User: The target is a small primase-like protein from Thermoplasmatales archaeon E-plasma, possibly just one domain of it, and the binder is a 94-residue minibinder.

Target sequence: MQVPVLVEGNHDVEALREIGFKGHIIKINRGLSLDIFAEKIARNFPDVIILMDFDRKGKSIKERLVILLKSYGCNINGDLWDFIMKNYNIKSVEDIPWLVRKVLSDSEFGIKNRF

Starting binder: QVTISEPLPFEEKDGKLRLFLVKVRRKGRTYSLLFLARVDKKGKVRAKYMPPEKGGVSAKELAESEEEFEEILEEAKEAVEEAVEAELAAELAQ

Co-folded model of the target and the binder:
Amino acid sequence: MQVPVLVEGNHDVEALREIGFKGHIIKINRGLSLDIFAEKIARNFPDVIILMDFDRKGKSIKERLVILLKSYGCNINGDLWDFIMKNYNIKSVEDIPWLVRKVLSDSEFGIKNRF
Amino acid sequence: QVTISEPLPFEEKDGKLRLFLVKVRRKGRTYSLLFLARVDKKGKVRAKYMPPEKGGVSAKELAESEEEFEEILEEAKEAVEEAVEAELAAELAQ
Repeated sequence: MQVPVLVEGNHDVEALREIGFKGHIIKINRGLSLDIFAEKIARNFPDVIILMDFDRKGKSIKERLVILLKSYGCNINGDLWDFIMKNYNIKSVEDIPWLVRKVLSDSEFGIKNRF
Repeated sequence: QVTISEPLPFEEKDGKLRLFLVKVRRKGRTYSLLFLARVDKKGKVRAKYMPPEKGGVSAKELAESEEEFEEILEEAKEAVEEAVEAELAAELAQ
């Protein structure tokens, strides 16, 4: 995968790796202003996916990152975050494995497989 | 008429998983659907619609009929399966 995913912290990285995500995961660098961080991201990546936690703090960070990354010419992909926040009962990236496992318990995905 | 996000790719013991946001455009409306695709040990691709758990108006409610909703699901499912099959075909050609 060439499009990186931006997350808040180590627990988010660990959660995505636990379910087998193998792409680029980039944590917000707390040692930099968001402006400087966004400039560095945009310099290296033309597109990004944002997966902040699905709470008020995560929304605030996402909104600021979208503005900053667009100002530096990056194509921001917040659609997945927006869709999950609006439509599912989860609060953090750590809950994505649970959401995936619910779907996998459906027999349609089983070895009996559809005809 | 159908657009697919770049997937979130996962792996598990039994194969590969891909999470897609799919947008289907019909008659000036855009329907957004989340799909989970799986490739089993035999290379068979399956895609499953992930119904929303909350929110205002779902794709099912926006559709003009149950028949239209089923058509939207089928278009989205086919697009997801094709995307994953193309990925697999490209990997085998290497």

Where do they meet?

Advisor: The binder's strands and a loop cover a largely hydrophobic site, made of target helices bearing Leu80, Phe83, Val103 and Leu104 and loops around Phe21 and Tyr88. All structures and binding effects here come from computation, not measurement.

User: With the starting binder as the baseline, what do F10I, L34Q, E53Y and K77N do?

Advisor: This mutant is predicted to be severely damaging, with no reliable binding pose. In the baseline, Phe10 rests on target Ile19 and Phe21, Leu34 on target Phe83 and Tyr88, and Glu53 forms a salt bridge with target Lys102. Lys77 has no lasting contact. Disturbing two hydrophobic contacts at once may be the problem.

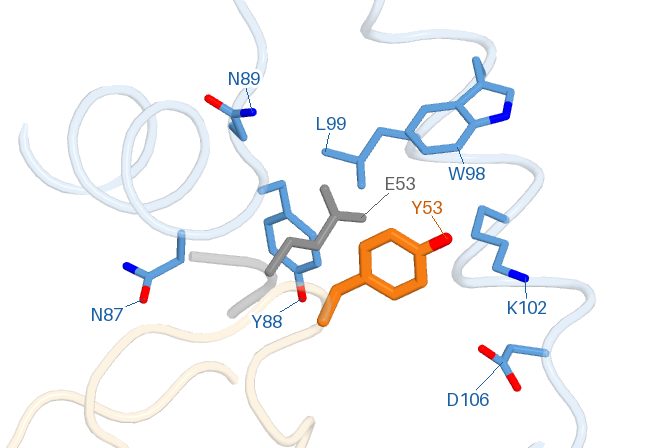
E53Y near target Asn87, Tyr88 and Lys102, with the old side chain gray, the new one orange and target residues blue. In every panel, a dashed line is a polar contact in that particular model; the text follows the consensus of the predictions, so the two can differ.

User: What about L36F, E53L and G55F?

Advisor: Heavy damage is predicted, and the placement is uncertain. Leu36 normally fits against target Val100, Val103 and Leu104, where a ring may be too bulky. However, position 53 also loses its charge, and Gly55, beside target Lys86 and Asn87, its flexibility.

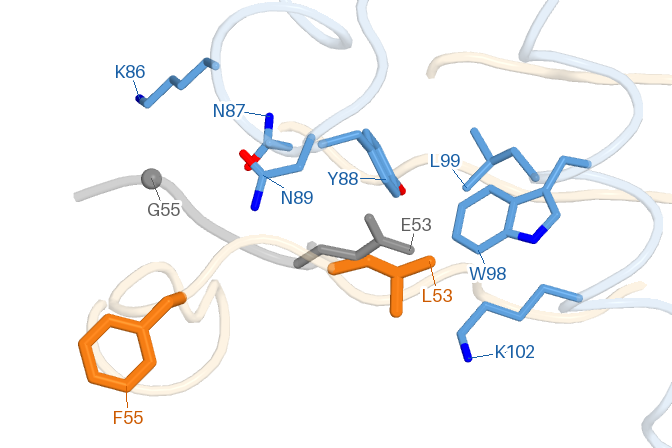
E53L and G55F near target Lys86, Asn87 and Tyr88.

User: And D14S, F20I and P52V?

Advisor: These are predicted to be advantageous, making this mutant the baseline. Pro52 packed against target Asn87, whereas the branched, nonpolar Val52 also reaches target Phe83. Ser14 grazes target Leu104, and position 20 stays out of contact. The added packing may help, but no replacement is tested alone.

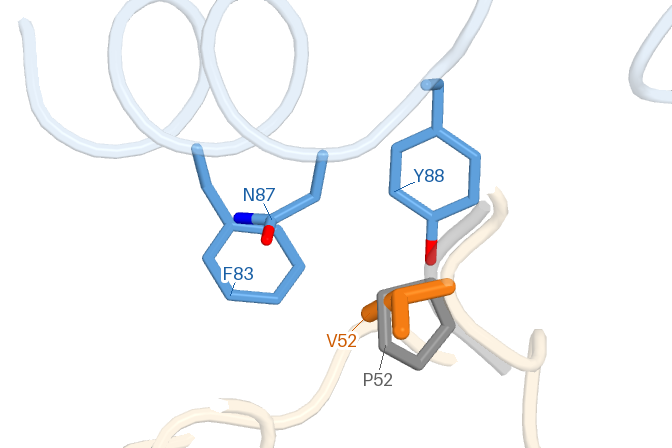
P52V with target Phe83, Asn87 and Tyr88.

User: How does P7L fare?

Advisor: It is predicted to be advantageous and joins the baseline. Both proline and leucine only brush target Ile49, but nearby Ser5 and Glu6 gain hydrogen bonds to target Asp79. Removing the rigid proline may let the binder's first strand settle differently.

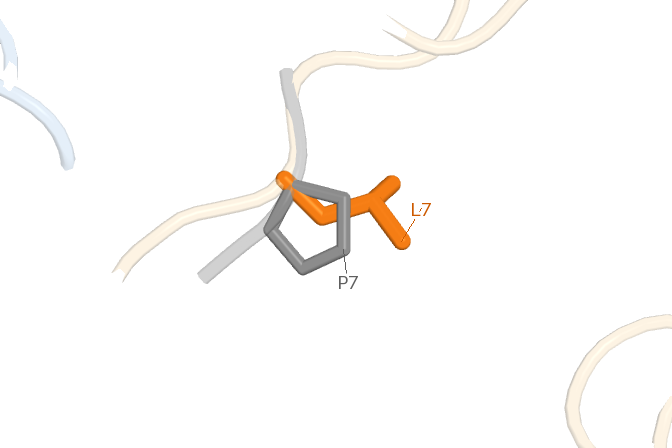
P7L, with no target residue close enough to draw.

User: What happens with F10A, L34Q and E74Y?

Advisor: The combination is predicted to be highly damaging, and the binder shifts. Ala10 keeps target Phe21 but loses Ile19 and Gly20, while polar Gln34 keeps target Phe83 but loses Tyr88. Position 74 makes no stable contact. Poorer hydrophobic coverage is a plausible cause.

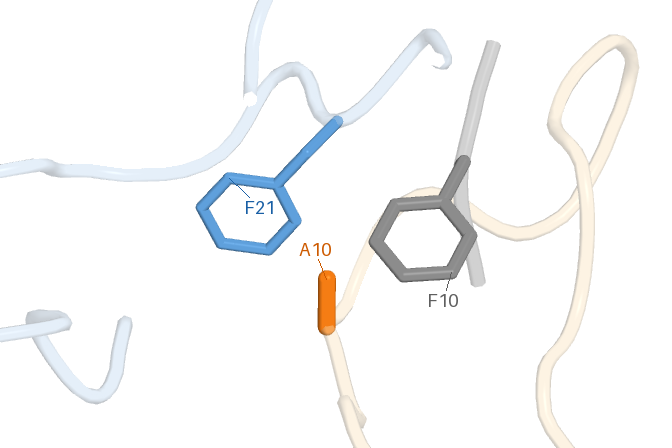
F10A beside target Phe21, with the old binder overlaid on the new pose.

User: Suppose we take K23Y, R38Q and E53K?

Advisor: They are predicted to be tolerated, with little change, so the baseline stays. Tyr23 trades a salt bridge to target Asp79 for a hydrogen bond, and position 38 moves from target Phe115 to Leu104. Lys53 loses the bridge to target Lys102 but keeps the backbone bond to Asn87 and bonds to Asn89. Neither bridge appears essential.

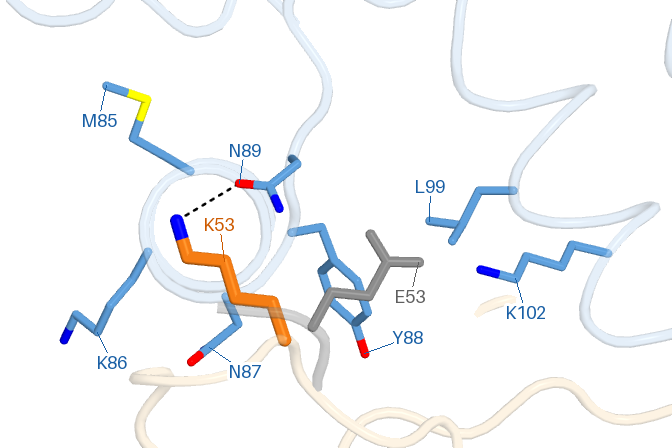
E53K near target Asn87, Asn89 and Lys102.

User: What does S65N do?

Advisor: The predicted effect is neutral, and it is not kept. Neither polar side chain at this loop position engages the target steadily.

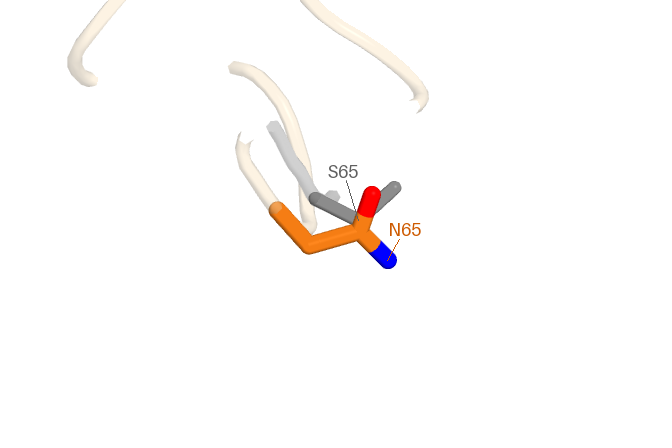
S65N, with no target residue near enough to show.

User: And L21F, R38K and K48P?

Advisor: This set is predicted to be damaging. Phe21 in the binder retains leucine's contacts with target Asp79, Leu80 and Phe83, and position 38 swaps target Phe115 for Leu104. Pro48 touches target Ser107 but gives up lysine's salt bridge to Asp106 and its bond to the Val103 backbone. That loss may matter, as may proline's poor fit in a strand.

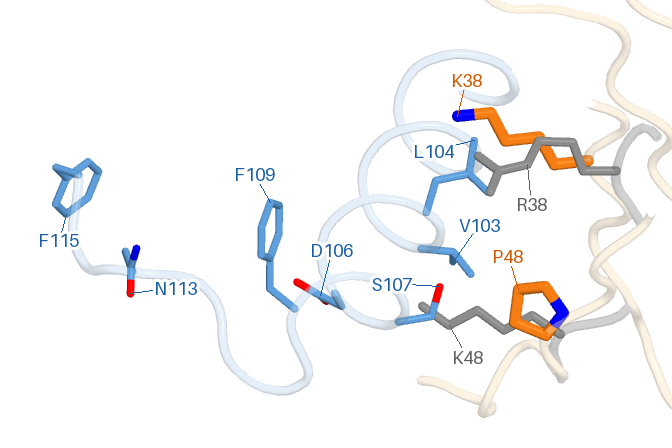
K48P and R38K near target Leu104, Asp106, Ser107 and Phe115.

User: How about S5G, E6F, F10Y and K54S?

Advisor: The prediction is damaging, with a shifted pose. Gly5 loses hydrogen bonds to target Asn77 and Asp79. Phe6 packs against target Ile49 and Leu80 but lacks glutamate's bonds to the target backbone. Tyr10 leaves target Ile19 and Phe21, and short Ser54 lets go of most of the target's Asn87 region. Any of these could contribute.

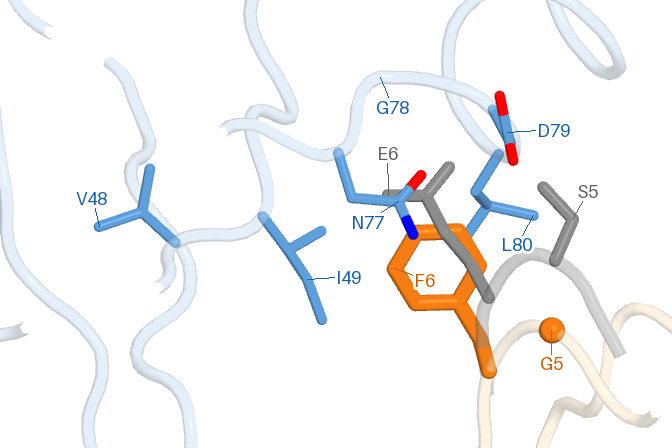
E6F and S5G near target Ile49, Asn77, Asp79 and Leu80.

User: What of E6R, L8F, V57L and E74Y?

Advisor: Together they are predicted to be very damaging, even though Phe8 adds target Val5, Leu16 and Leu51 to leucine's contact with Phe21. Arg6 loses the bonds to the backbone of target Asp79 and Leu80, which probably suits an acceptor like glutamate. Leu57 and Tyr74 make no lasting contact.

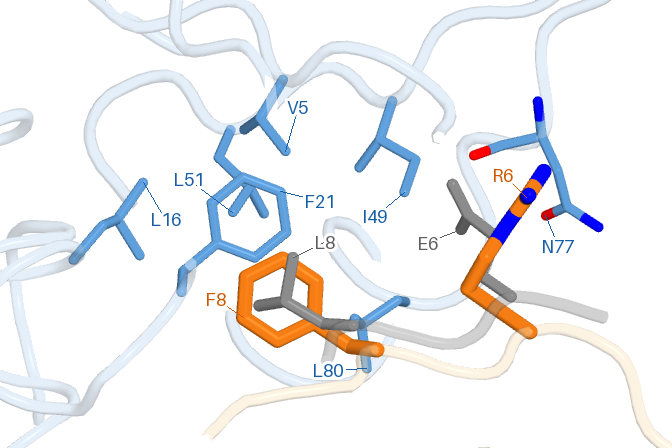
E6R and L8F near target Val5, Leu16, Phe21, Asn77 and Leu80.

User: And L17T, K23M and E74R?

Advisor: Severe damage is predicted. The smaller, more polar Thr17 loses target Leu104, uncharged Met23 cannot form the salt bridge to target Asp79, and Arg74 stays clear of the target. Since Tyr23 was tolerated in another mutant, the missing bridge alone may not explain this.

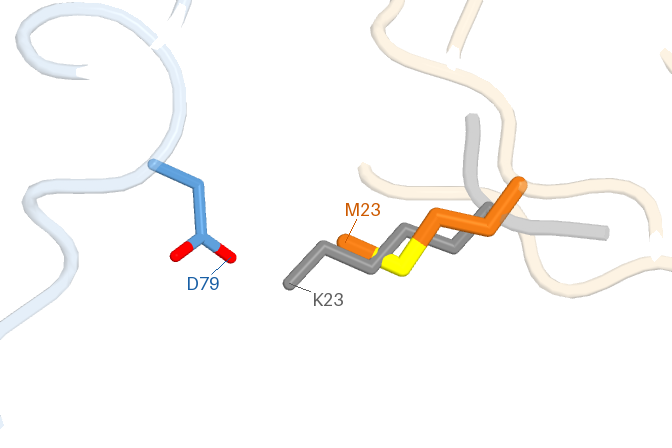
K23M beside target Asp79.

User: What does E12S do?

Advisor: It is predicted to be tolerated, without a gain, and the baseline stands. Glu12 only skims target Ile19 and Leu104, so little seems lost when serine falls out of reach.

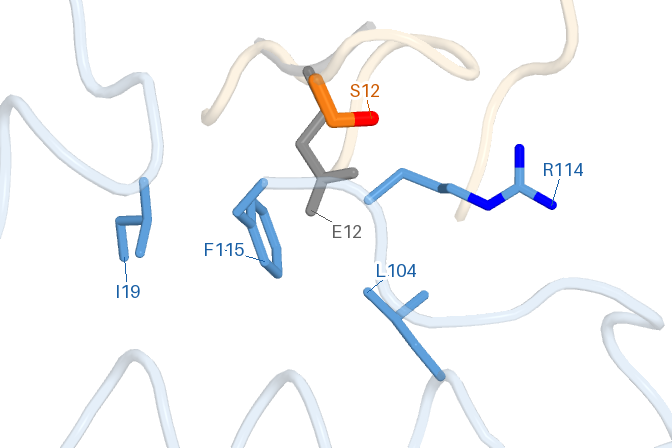
E12S near target Ile19 and Leu104.

User: What about E6R, F10A, L36V and E53K?

Advisor: This mutant is predicted to be strongly damaging, and the pose moves. Arg6 loses its hold on target Asp79 and Leu80, Ala10 on target Ile19 and Phe21, and the shorter Val36 on target Val103 and Phe115. Lys53 keeps the backbone bond to target Asn87 and was tolerated earlier, making the others likelier causes.

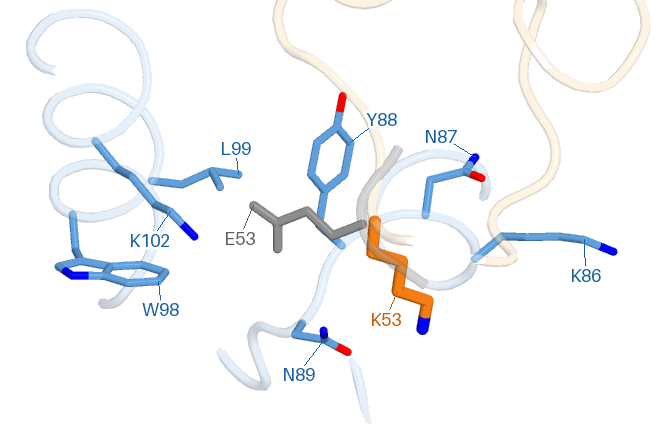
E53K near target Asn87, Tyr88 and Asn89.

User: How does Y49M fare?

Advisor: No real change is predicted, so the baseline remains. Neither side chain holds a contact with the target, although some neighboring hydrogen bonds rearrange.

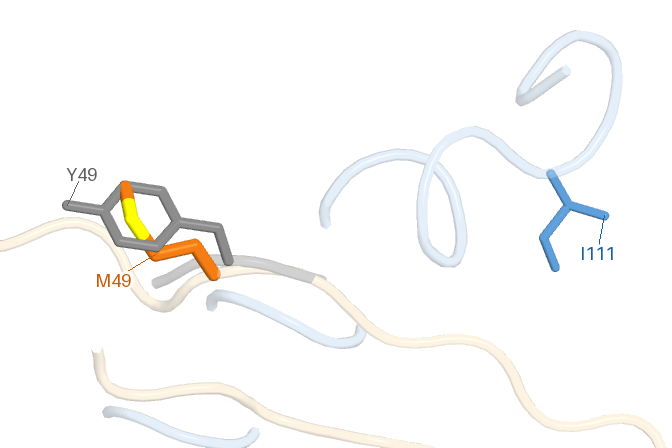
Y49M near target Ile111.

User: And E12S, K16R, Y49M and E53R together?

Advisor: They are predicted to be advantageous, and all enter the baseline. Positions 12, 16 and 49 have no stable target contact. Arg53 gives up the bridge to target Lys102, but keeps the backbone bond to Asn87, adds a bond to the Lys86 backbone and lies along Asn87, Tyr88 and Asn89. Arginine's long, hydrogen-donating side chain may suit this region. E12S and Y49M were neutral alone, but E53R is never separated from K16R.

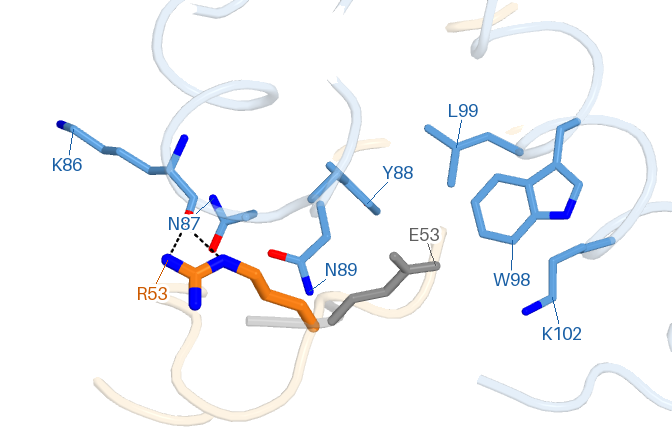
E53R with target Lys86, Asn87, Tyr88 and Asn89.

User: What do E11L, A47N and K48S do?

Advisor: These replacements are predicted to be damaging and are dropped. Leu11 keeps the backbone bond to target Gly20 but loses Lys22, and Asn47 loses a faint contact with target Phe109. Ser48 forfeits both Phe109 packing and the salt bridge to target Asp106, again suggesting that lysine's length and charge matter.

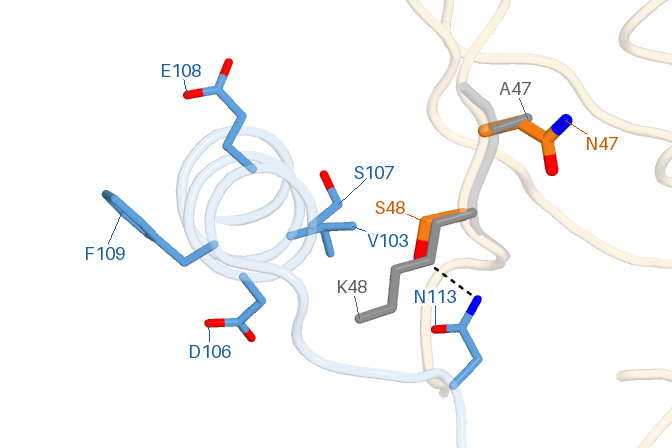
K48S and A47N near target Val103, Asp106 and Phe109.

User: Which design is best overall?

Advisor: The baseline carrying P7L, E12S, D14S, K16R, F20I, Y49M, P52V and E53R is predicted to be far better than the start, with a confidently modelled interface.

Its sequence: QVTISELLPFESKSGRLRLILVKVRRKGRTYSLLFLARVDKKGKVRAKMMPVRKGGVSAKELAESEEEFEEILEEAKEAVEEAVEAELAAELAQ

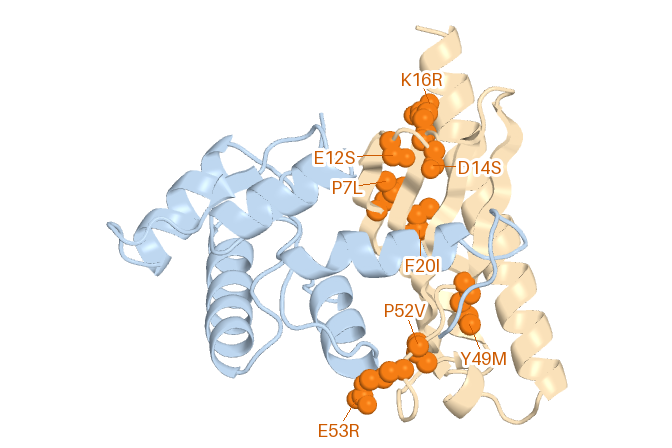
The final complex, with the target pale blue, the binder pale orange and side chains that differ from the start as orange spheres.

User: So what does this target want from a binder?

Advisor: The predictions favor a hydrophobic face: binder Phe10 on target Ile19 and Phe21, Leu21, Leu34 and Val52 around target Phe83, and Leu17 and Leu36 by target Leu104. Around it, they favor an acceptor such as Glu6 for the target's Asp79 and Leu80 backbone, a long cation such as Lys48 for target Asp106, and a donor such as Arg53 by target Lys86. Binder positions 11 and 53 pair backbone to backbone with target Gly20 and Asn87.

They disfavor proline at binder position 7, shrinking the hydrophobic anchors or making them polar, and losing Glu6 or Lys48. Only the proline effect is isolated, and the rest is inferred from combined replacements.